Researcher: The target is a cupin domain-containing protein from Pseudomonadota, possibly just one domain of it.

Its sequence is: MSTQAGTILNGEGEVFANSHGSVERIVLHAGGSIARHNHPGQDVIVTVLSGGLDVVLDDGEKHPLYAGDTLAFNGRHYFAADATADTVAIHTTIRE

The starting minibinder, 64 residues long, is: MSRTEEIFRRLYEEIESIYEENPDNPLVSEAYSKARKKFSSGEPTSANRIYLRGVLDGYEEELR

Co-folded model of the target and the binder:
């Protein structure tokens, strides 16, 4: 049972994490980065709320994401990103 | 103490605990070394937390 009916997060932080997955609100200055990593056993969803990210999956080509874009991928793949502007993004993992 | 600092510390401590029980596993040892570098920088950001969570996901897959 939740001890709170809901949570509003207006800065960077973990929205929640449990045995089914996690949700993080990511805030990056332009030039900030998300280091190359993966999430085996999970699906990953990244949504850009504002700003932009240059994303690389498995050392492939850079792919730009802009505000409103959503990327979904199997967590076995490696993900890295660089912020092309001051950026807010939502990073979600869902356990398979 | 902030919630984000608490979560970051707990993720790292879990990684460290698994390493201490499996020090001869090269995947475990390598990921621990990288996690330690992230933790020692001292910034409990969302980017760093998802990185440490990824290490734990890798441990779960490897040690299943």
């Amino acid at each position: 049972m939740s001890t709170q009916a809901g949570t509003i997060l207006n800065g960077e932080g973990e929205v929640f994490a449990n045995s089914h997955g996690s949700v993080e609100r990511i805030v990056l200055h332009a030039g900030g980065s998300i280091a190359r990593h993966n999430h085996p056993g999970q699906d990953v969803i990244v949504t850009v709320l504002s700003g932009g990210l240059d994303v690389v999956l498995d050392d492939g080509e850079k792919h730009p994401l802009y505000a409103g874009d959503t990327l979904a991928f199997n967590g076995r793949h490696y993900f890295a990103a660089d912020a092309t502007a001051d950026t807010v993004a939502i990073h979600t993992t869902i356990r398979e | 103490m902030s919630r984000t600092e608490e979560i970051f510390r707990r993720l790292y401590e879990e990684i460290e605990s698994i390493y201490e029980e499996n020090p001869d596993n090269p995947l475990v040892s390598e990921a621990y070394s990288k996690a330690r570098k992230k933790f020692s920088s001292g910034e409990p950001t969302s980017a760093n937390r998802i990185y440490l969570r990824g290490v734990l996901d890798g441990y779960e897959e490897e040690l299943r």

Where does it sit?

Modeller: Its first and third helices meet a patch of target strands and loops, including acidic Glu12, Glu14 and Glu24, nonpolar Ile26 and Ile34, and His37, His39 and His91. All structures and binding effects here are computed, with no experimental measurement behind them. Each mutant is compared with the template, the best design so far.

Researcher: In the binder's first helix, Ile7 rests against the target's Glu14. What does Ile7 to Thr do?

Modeller: Predicted binding is about unchanged, so the template stays. Thr7 only grazes Glu14, while the binder's Arg53 picks up contact with the target's Ser22. The isoleucine's contact seems to contribute little.

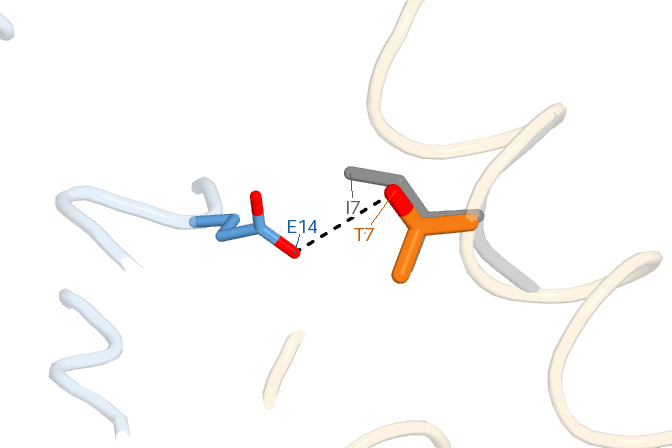
Ile7 to Thr beside Glu14, with the old side chain gray, the new one orange and target residues blue. In every panel, a dashed line is a polar contact in that particular model; the text follows the consensus of the predictions, so the two can differ.

Researcher: In the same helix, Thr4 brushes the target's Glu12 and Gly13. What about Thr4 to Asn?

Modeller: That is predicted to strengthen binding, and it becomes the template. Asn4 hydrogen-bonds to both the backbone and side chain of Glu12, and Arg53 again meets the target's Ser22. The amide probably reaches partners that threonine's shorter hydroxyl side chain cannot.

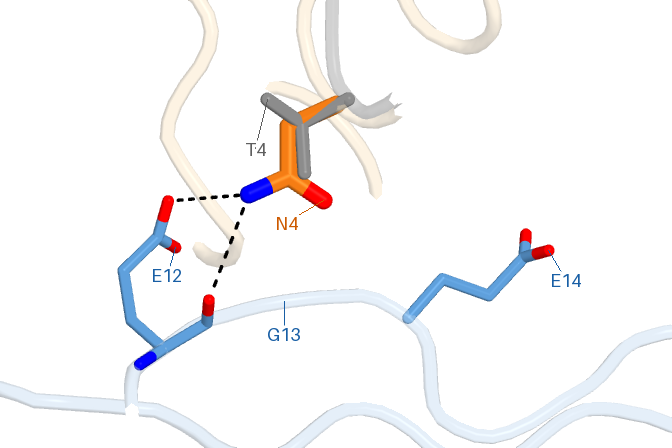
Thr4 to Asn, with the target's Glu12, Gly13 and Glu14.

Researcher: Arg53, in the third helix, now has that Ser22 contact and a salt bridge to the target's Glu14. How does Arg53 to Lys compare?

Modeller: It is predicted to bind about as well, and the template keeps arginine. Lys53 bridges to both Glu14 and Glu24 but gives up Ser22. Either positive side chain appears to suit these acidic neighbours.

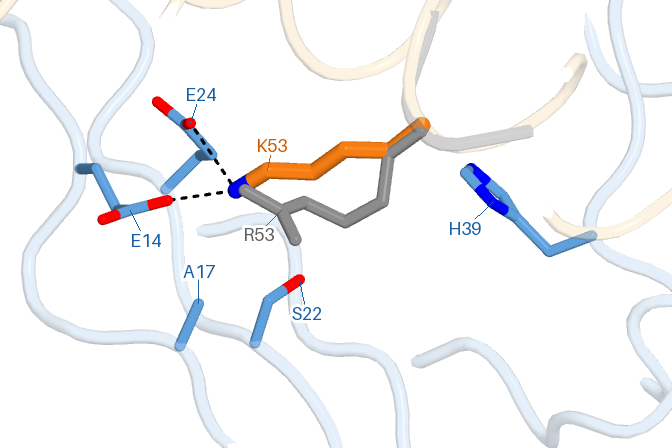
Arg53 to Lys, with the target's Glu14, Ser22 and Glu24.

Researcher: Further along that helix, Asp57 hydrogen-bonds to the target's His39 and lies against His39, Pro40 and Gln42. What happens with Asp57 to Ile?

Modeller: The mutant is predicted to bind much worse and is dropped. Ile57 touches the same residues without the hydrogen bond, while the binder's Ile50 gains contact with Ile26 and a backbone hydrogen bond to His39. The contacts hardly explain so large a loss. Perhaps a side chain branched so close to the backbone fits poorly here.

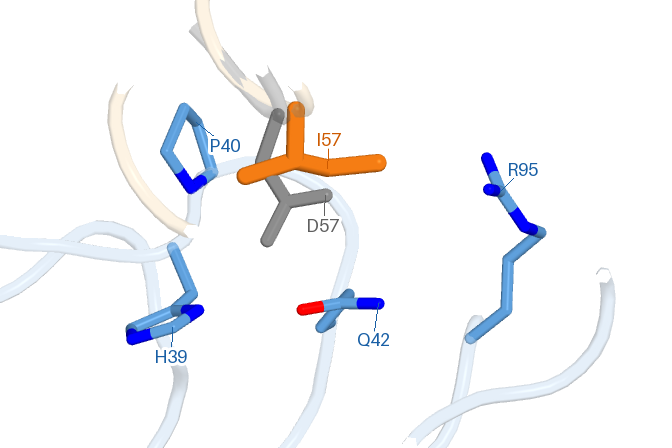
Asp57 to Ile, with the target's His39, Pro40 and Gln42.

Researcher: Ser46, early in the third helix, hydrogen-bonds to the target's Glu12 and Glu24 and the backbones of Gly13 and Arg25, and nestles against Glu24 and Ile26. Suppose Ser46 to Ala is combined with Arg53 to Lys.

Modeller: The pair is predicted to bind better, and both enter the template. Ala46 loses the hydroxyl's bonds but keeps a backbone hydrogen bond to Glu12 and its fit against Glu24 and Ile26. Lys53 bridges to Glu14 and Glu24. Since lysine alone makes little difference, alanine probably supplies the gain, at least alongside it. Burying a methyl group may cost less than stripping water from a hydroxyl.

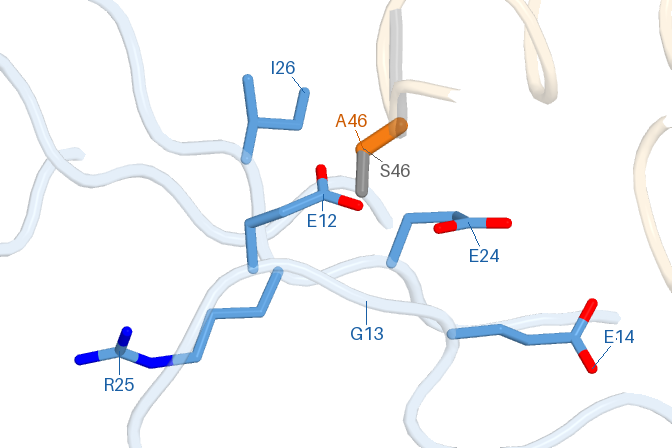
Ser46 to Ala, with the target's Glu12, Gly13, Glu24, Arg25 and Ile26.

Researcher: Take Asn4 to Tyr, Asp57 to Trp and Glu61 to Asp together. Asn4 bonds to the target's Glu12, Asp57 to His39 and Gln42, and Glu61, late in the third helix, leans on Pro40.

Modeller: They are predicted to weaken binding greatly, and none is kept. The mutant has no reliable placement on the target, so its contacts cannot be read. Aromatic rings may crowd spots that held small polar groups, but no single substitution can be blamed.

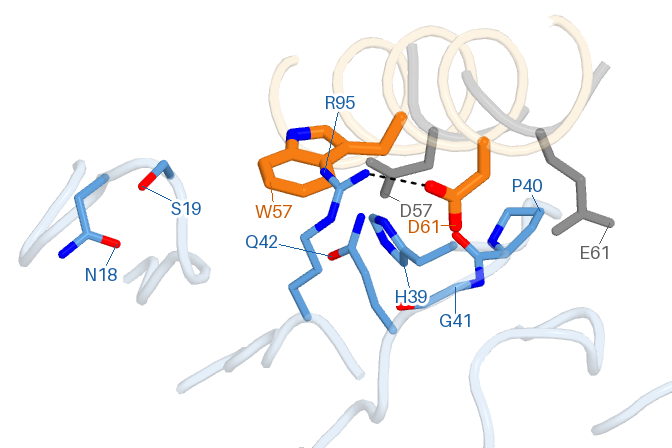
Asp57 to Trp and Glu61 to Asp, with the target's His39, Pro40, Gly41 and Gln42.

Researcher: What about Asn4 to Thr, Ile7 to Thr and Ala46 to Ser? The present residues meet the target at Glu12, at Glu14, and at Glu12, Glu24 and Ile26, respectively.

Modeller: Predicted binding is worse, so the template stands. Ser46 recovers hydrogen bonds to Gly13, Glu24 and Arg25, but both threonines only skim the target. The binder also loses Arg3's bond to the Glu14 backbone, Ala47's contact with Ile34 and Arg49's salt bridge to Glu12. Undoing the earlier gains at positions 4 and 46 is the likely cause.

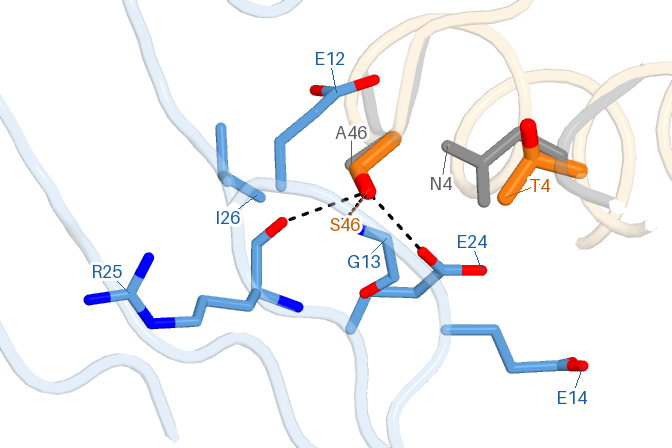
Ala46 to Ser and Asn4 to Thr, with the target's Glu12, Gly13, Glu14 and Glu24.

Researcher: In the third helix, Lys53 pairs with the target's Glu14 and Glu24, and Glu60 with its Arg95. How do Lys53 to Leu and Glu60 to Pro fare together?

Modeller: This mutant is predicted to bind far worse and is set aside. Leu53 merely brushes Ser22 and His39, and Pro60 has no lasting target contact. The binder's Asp57 and Glu61 also slip off Gln42 and Pro40. Lost charge pairing and a proline-distorted helix could each contribute.

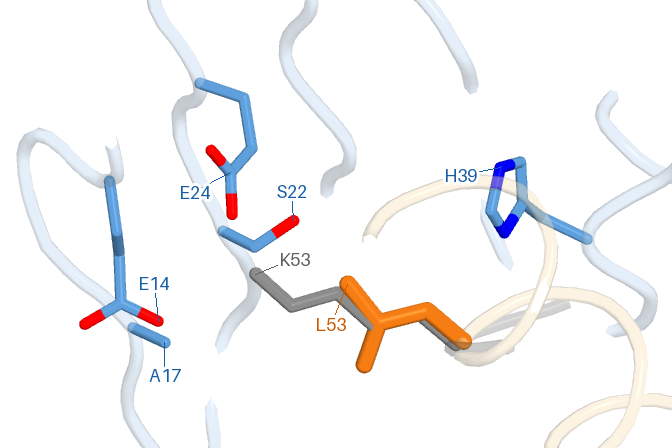
Lys53 to Leu, with the target's Glu14, Ser22, Glu24 and His39.

Researcher: Consider Ile7 to Leu with Leu63 to Val. Ile7 lies on the target's Glu14, while Leu63, near the binder's end, makes no steady contact with the target.

Modeller: A large drop in binding is predicted, and neither is kept. Leu7 still meets Glu14, and Val63 stays clear. However, the binder's Arg3 and Asn4 lose their bonds to the target backbone, and Ala47 leaves Ile34. The helices may sit differently, though the responsible substitution is unclear.

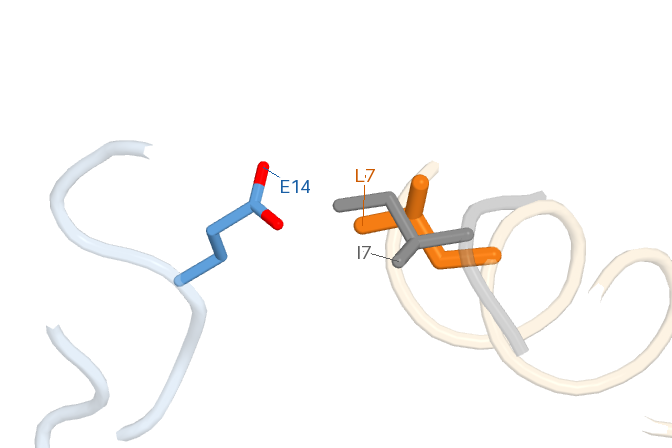
Ile7 to Leu, with the target's Glu14.

Researcher: Ile50 sits among the target's Glu24, Ile34, His37 and His91. One helical turn on, Gly54 grazes Asn38, His39 and Pro40, and Glu61 touches Pro40. What follows from Ile50 to Gly, Gly54 to Ala and Glu61 to Ala?

Modeller: Together they are predicted to weaken binding severely, and they are discarded. No dependable bound arrangement emerges. Glycine would empty the space Ile50 fills, and a methyl at 54 might crowd the target's loop, but these effects cannot be separated.

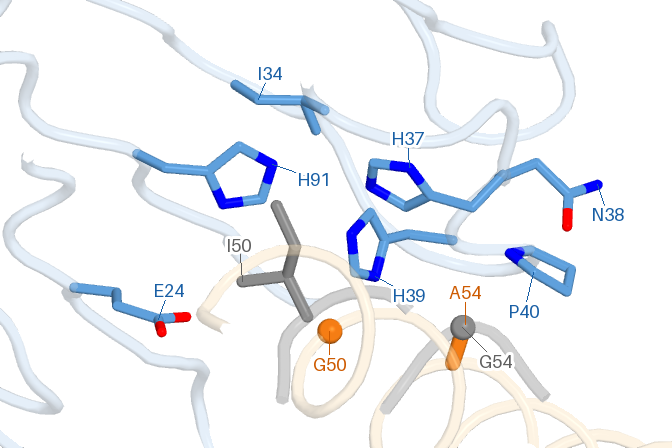
Ile50 to Gly and Gly54 to Ala, with the target's Glu24, Ile34, His37, His39 and His91.

Researcher: And Ile50 to Ser alone, among those same target residues?

Modeller: That is predicted to bind much worse, so isoleucine stays. Ser50 hydrogen-bonds to His37 and His39 but loses the snug fit, and the binder's Arg49 no longer lies against Glu24. This hollow apparently needs nonpolar bulk that new hydrogen bonds cannot replace.

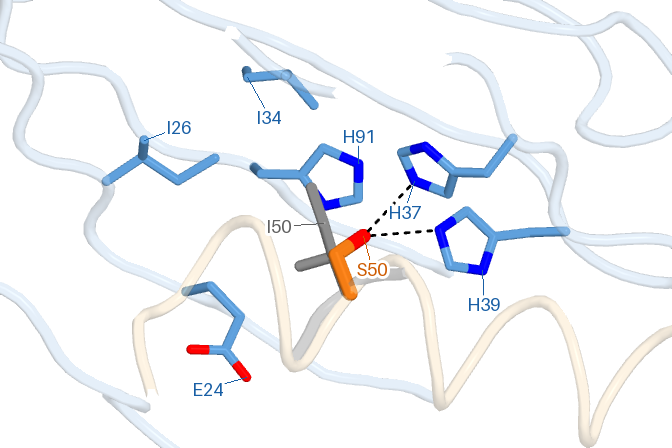
Ile50 to Ser, with the target's Glu24, Ile34, His37, His39 and His91.

Researcher: Arg9, in the first helix, has no stable contact with the target. What does Arg9 to Leu do?

Modeller: It leaves predicted binding essentially level and is not adopted. Leu9 makes no lasting contact either, which probably explains the tolerance.

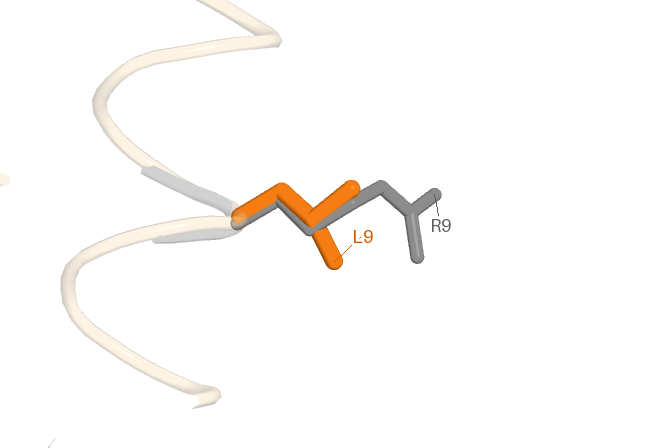
Arg9 to Leu, with no target residue near enough to draw.

Researcher: What about Glu61 to Trp, where the glutamate touches the target's Pro40?

Modeller: Little change in binding is predicted, and the template stays. Trp61 covers Pro40 and Gly41, while the binder's Asp57 loses its close fit with Gln42. There seems to be room for a large ring at this edge, but no net reward.

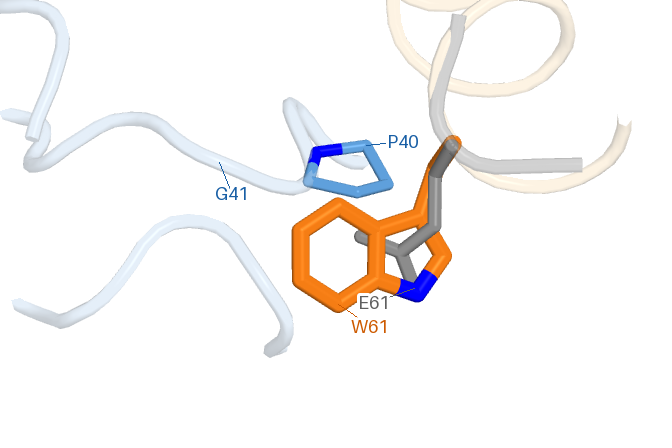
Glu61 to Trp, with the target's Pro40 and Gly41.

Researcher: Pro44, in the loop before the third helix, just reaches the target's Glu12. Lys53 bridges to Glu14 and Glu24. How about Pro44 to Arg with Lys53 to Arg?

Modeller: The combination is predicted to weaken binding sharply and is dropped. Arg44 only brushes Glu12, and Arg53 keeps the salt bridges. Asn4 gains a bond to the Glu14 backbone, but the binder's Ala47, Arg49 and Asp57 lose close contact with Ile34, Glu24 and Gln42. The earlier near tie at 53 casts suspicion on Arg44, although that comparison had serine at 46.

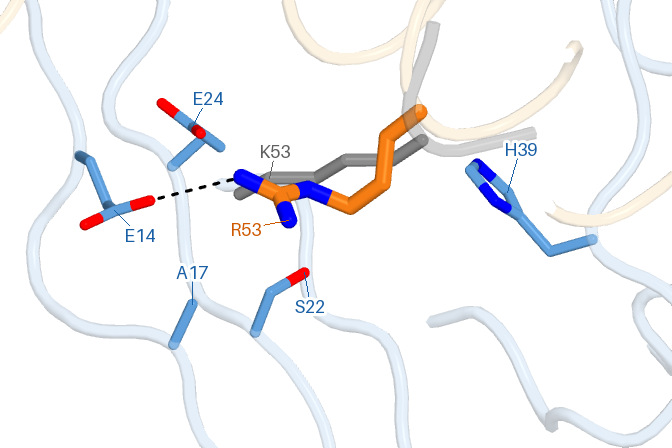
Lys53 to Arg, with the target's Glu14, Ser22 and Glu24.

Researcher: Take Ala46 to Arg, Ile50 to Arg and Lys53 to Glu. All three current residues contact the target's Glu24, with Ala46 also against Ile26 and Ile50 against Ile34, His37 and His91.

Modeller: The mutant is predicted to bind far worse, and nothing carries forward. Its position on the target is too uncertain to assign contacts. Plausibly the arginines overfill tight spaces, while Glu53 repels the target's Glu14 and Glu24.

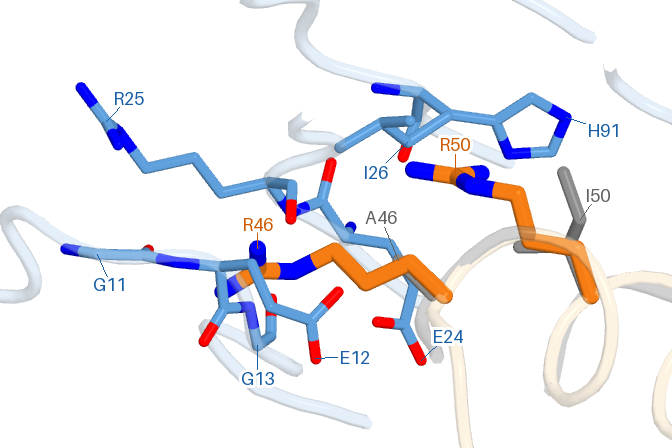
Ile50 to Arg and Ala46 to Arg, overlaid on the template's pose, with the target's Glu12, Glu24, Ile26 and His91.

Researcher: What does Glu60 to Pro do by itself, given the glutamate's salt bridge to the target's Arg95?

Modeller: It is predicted to weaken binding greatly, so Glu60 stays. Pro60 makes no steady contact. The binder's Asp57 takes over pairing with Arg95 but eases off Gln42, Glu61 leaves Pro40, and Arg64 comes near the like-charged Arg95. Proline lacks the backbone hydrogen a helix needs, so distortion may matter as much as lost charge. It could also account for the earlier loss alongside Leu53.

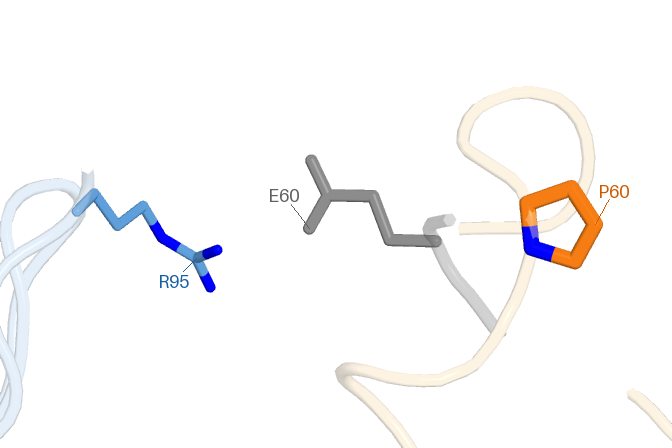
Glu60 to Pro, with the target's Arg95.

Researcher: Consider Ser40 to Ala, Pro44 to Ala and Asp57 to Met. Ser40, in the second helix, has no regular target contact, Pro44 grazes the target's Glu12, and Asp57 touches and hydrogen-bonds to His39 and Gln42.

Modeller: This mutant is predicted to bind better and becomes the template. Ala40 stays clear, and Ala44 still grazes Glu12. Met57 lies along the target's His39, Pro40 and Gln42. The binder's Ile50 gains a backbone hydrogen bond to His39, and Lys53 bonds to Ser22. Flexible, unbranched methionine may follow this surface better than isoleucine, though the alanines could share the credit.

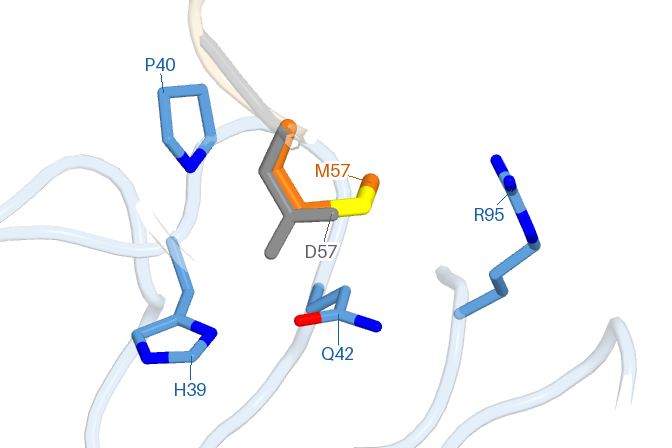
Asp57 to Met, with the target's His39, Pro40 and Gln42.

Researcher: Which design comes out best overall?

Modeller: That one, carrying Asn4, Ala40, Ala44, Ala46, Lys53 and Met57. It is predicted to bind far better than the start, with a confidently modelled interface.

Its sequence is: MSRNEEIFRRLYEEIESIYEENPDNPLVSEAYSKARKKFASGEATAANRIYLKGVLMGYEEELR

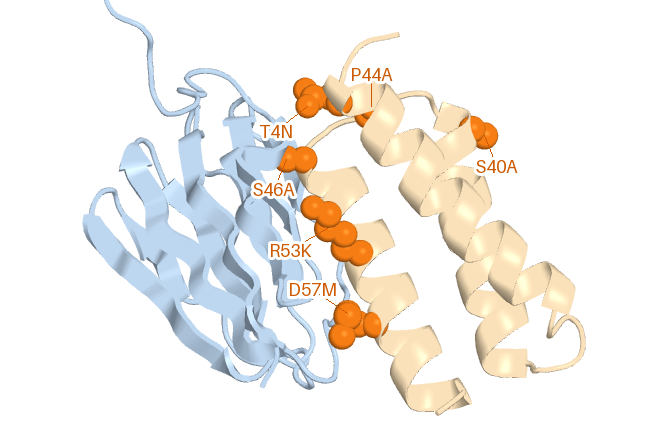
The final complex, with the target pale blue, the binder pale orange and side chains that differ from the start as orange spheres.

Researcher: So what does this target want from a binder?

Modeller: The predictions favor a third helix with small Ala46 against the target's Glu24 and Ile26, and bulky, nonpolar Ile50 among Ile34, His37 and His91. Beside these, the binder's Ala47 meets Ile34, and Tyr51 meets Ala35 and His37. Positive side chains at binder positions 3, 49 and 53 face the target's Glu12, Glu14 and Glu24, and Asn4 bonds to the Glu12 backbone. Further along, the favored design has Met57 by His39, Pro40 and Gln42, and Glu60 opposite Arg95. Binder positions 9 and 61 show some freedom.

The predictions argue against a small polar residue at 50, isoleucine at 57 and proline at 60. Less certainly, since these substitutions come only in combinations, they disfavor arginine at 44, 46 or 50, aromatic rings at 4 or 57, and removing the positive charge at 53.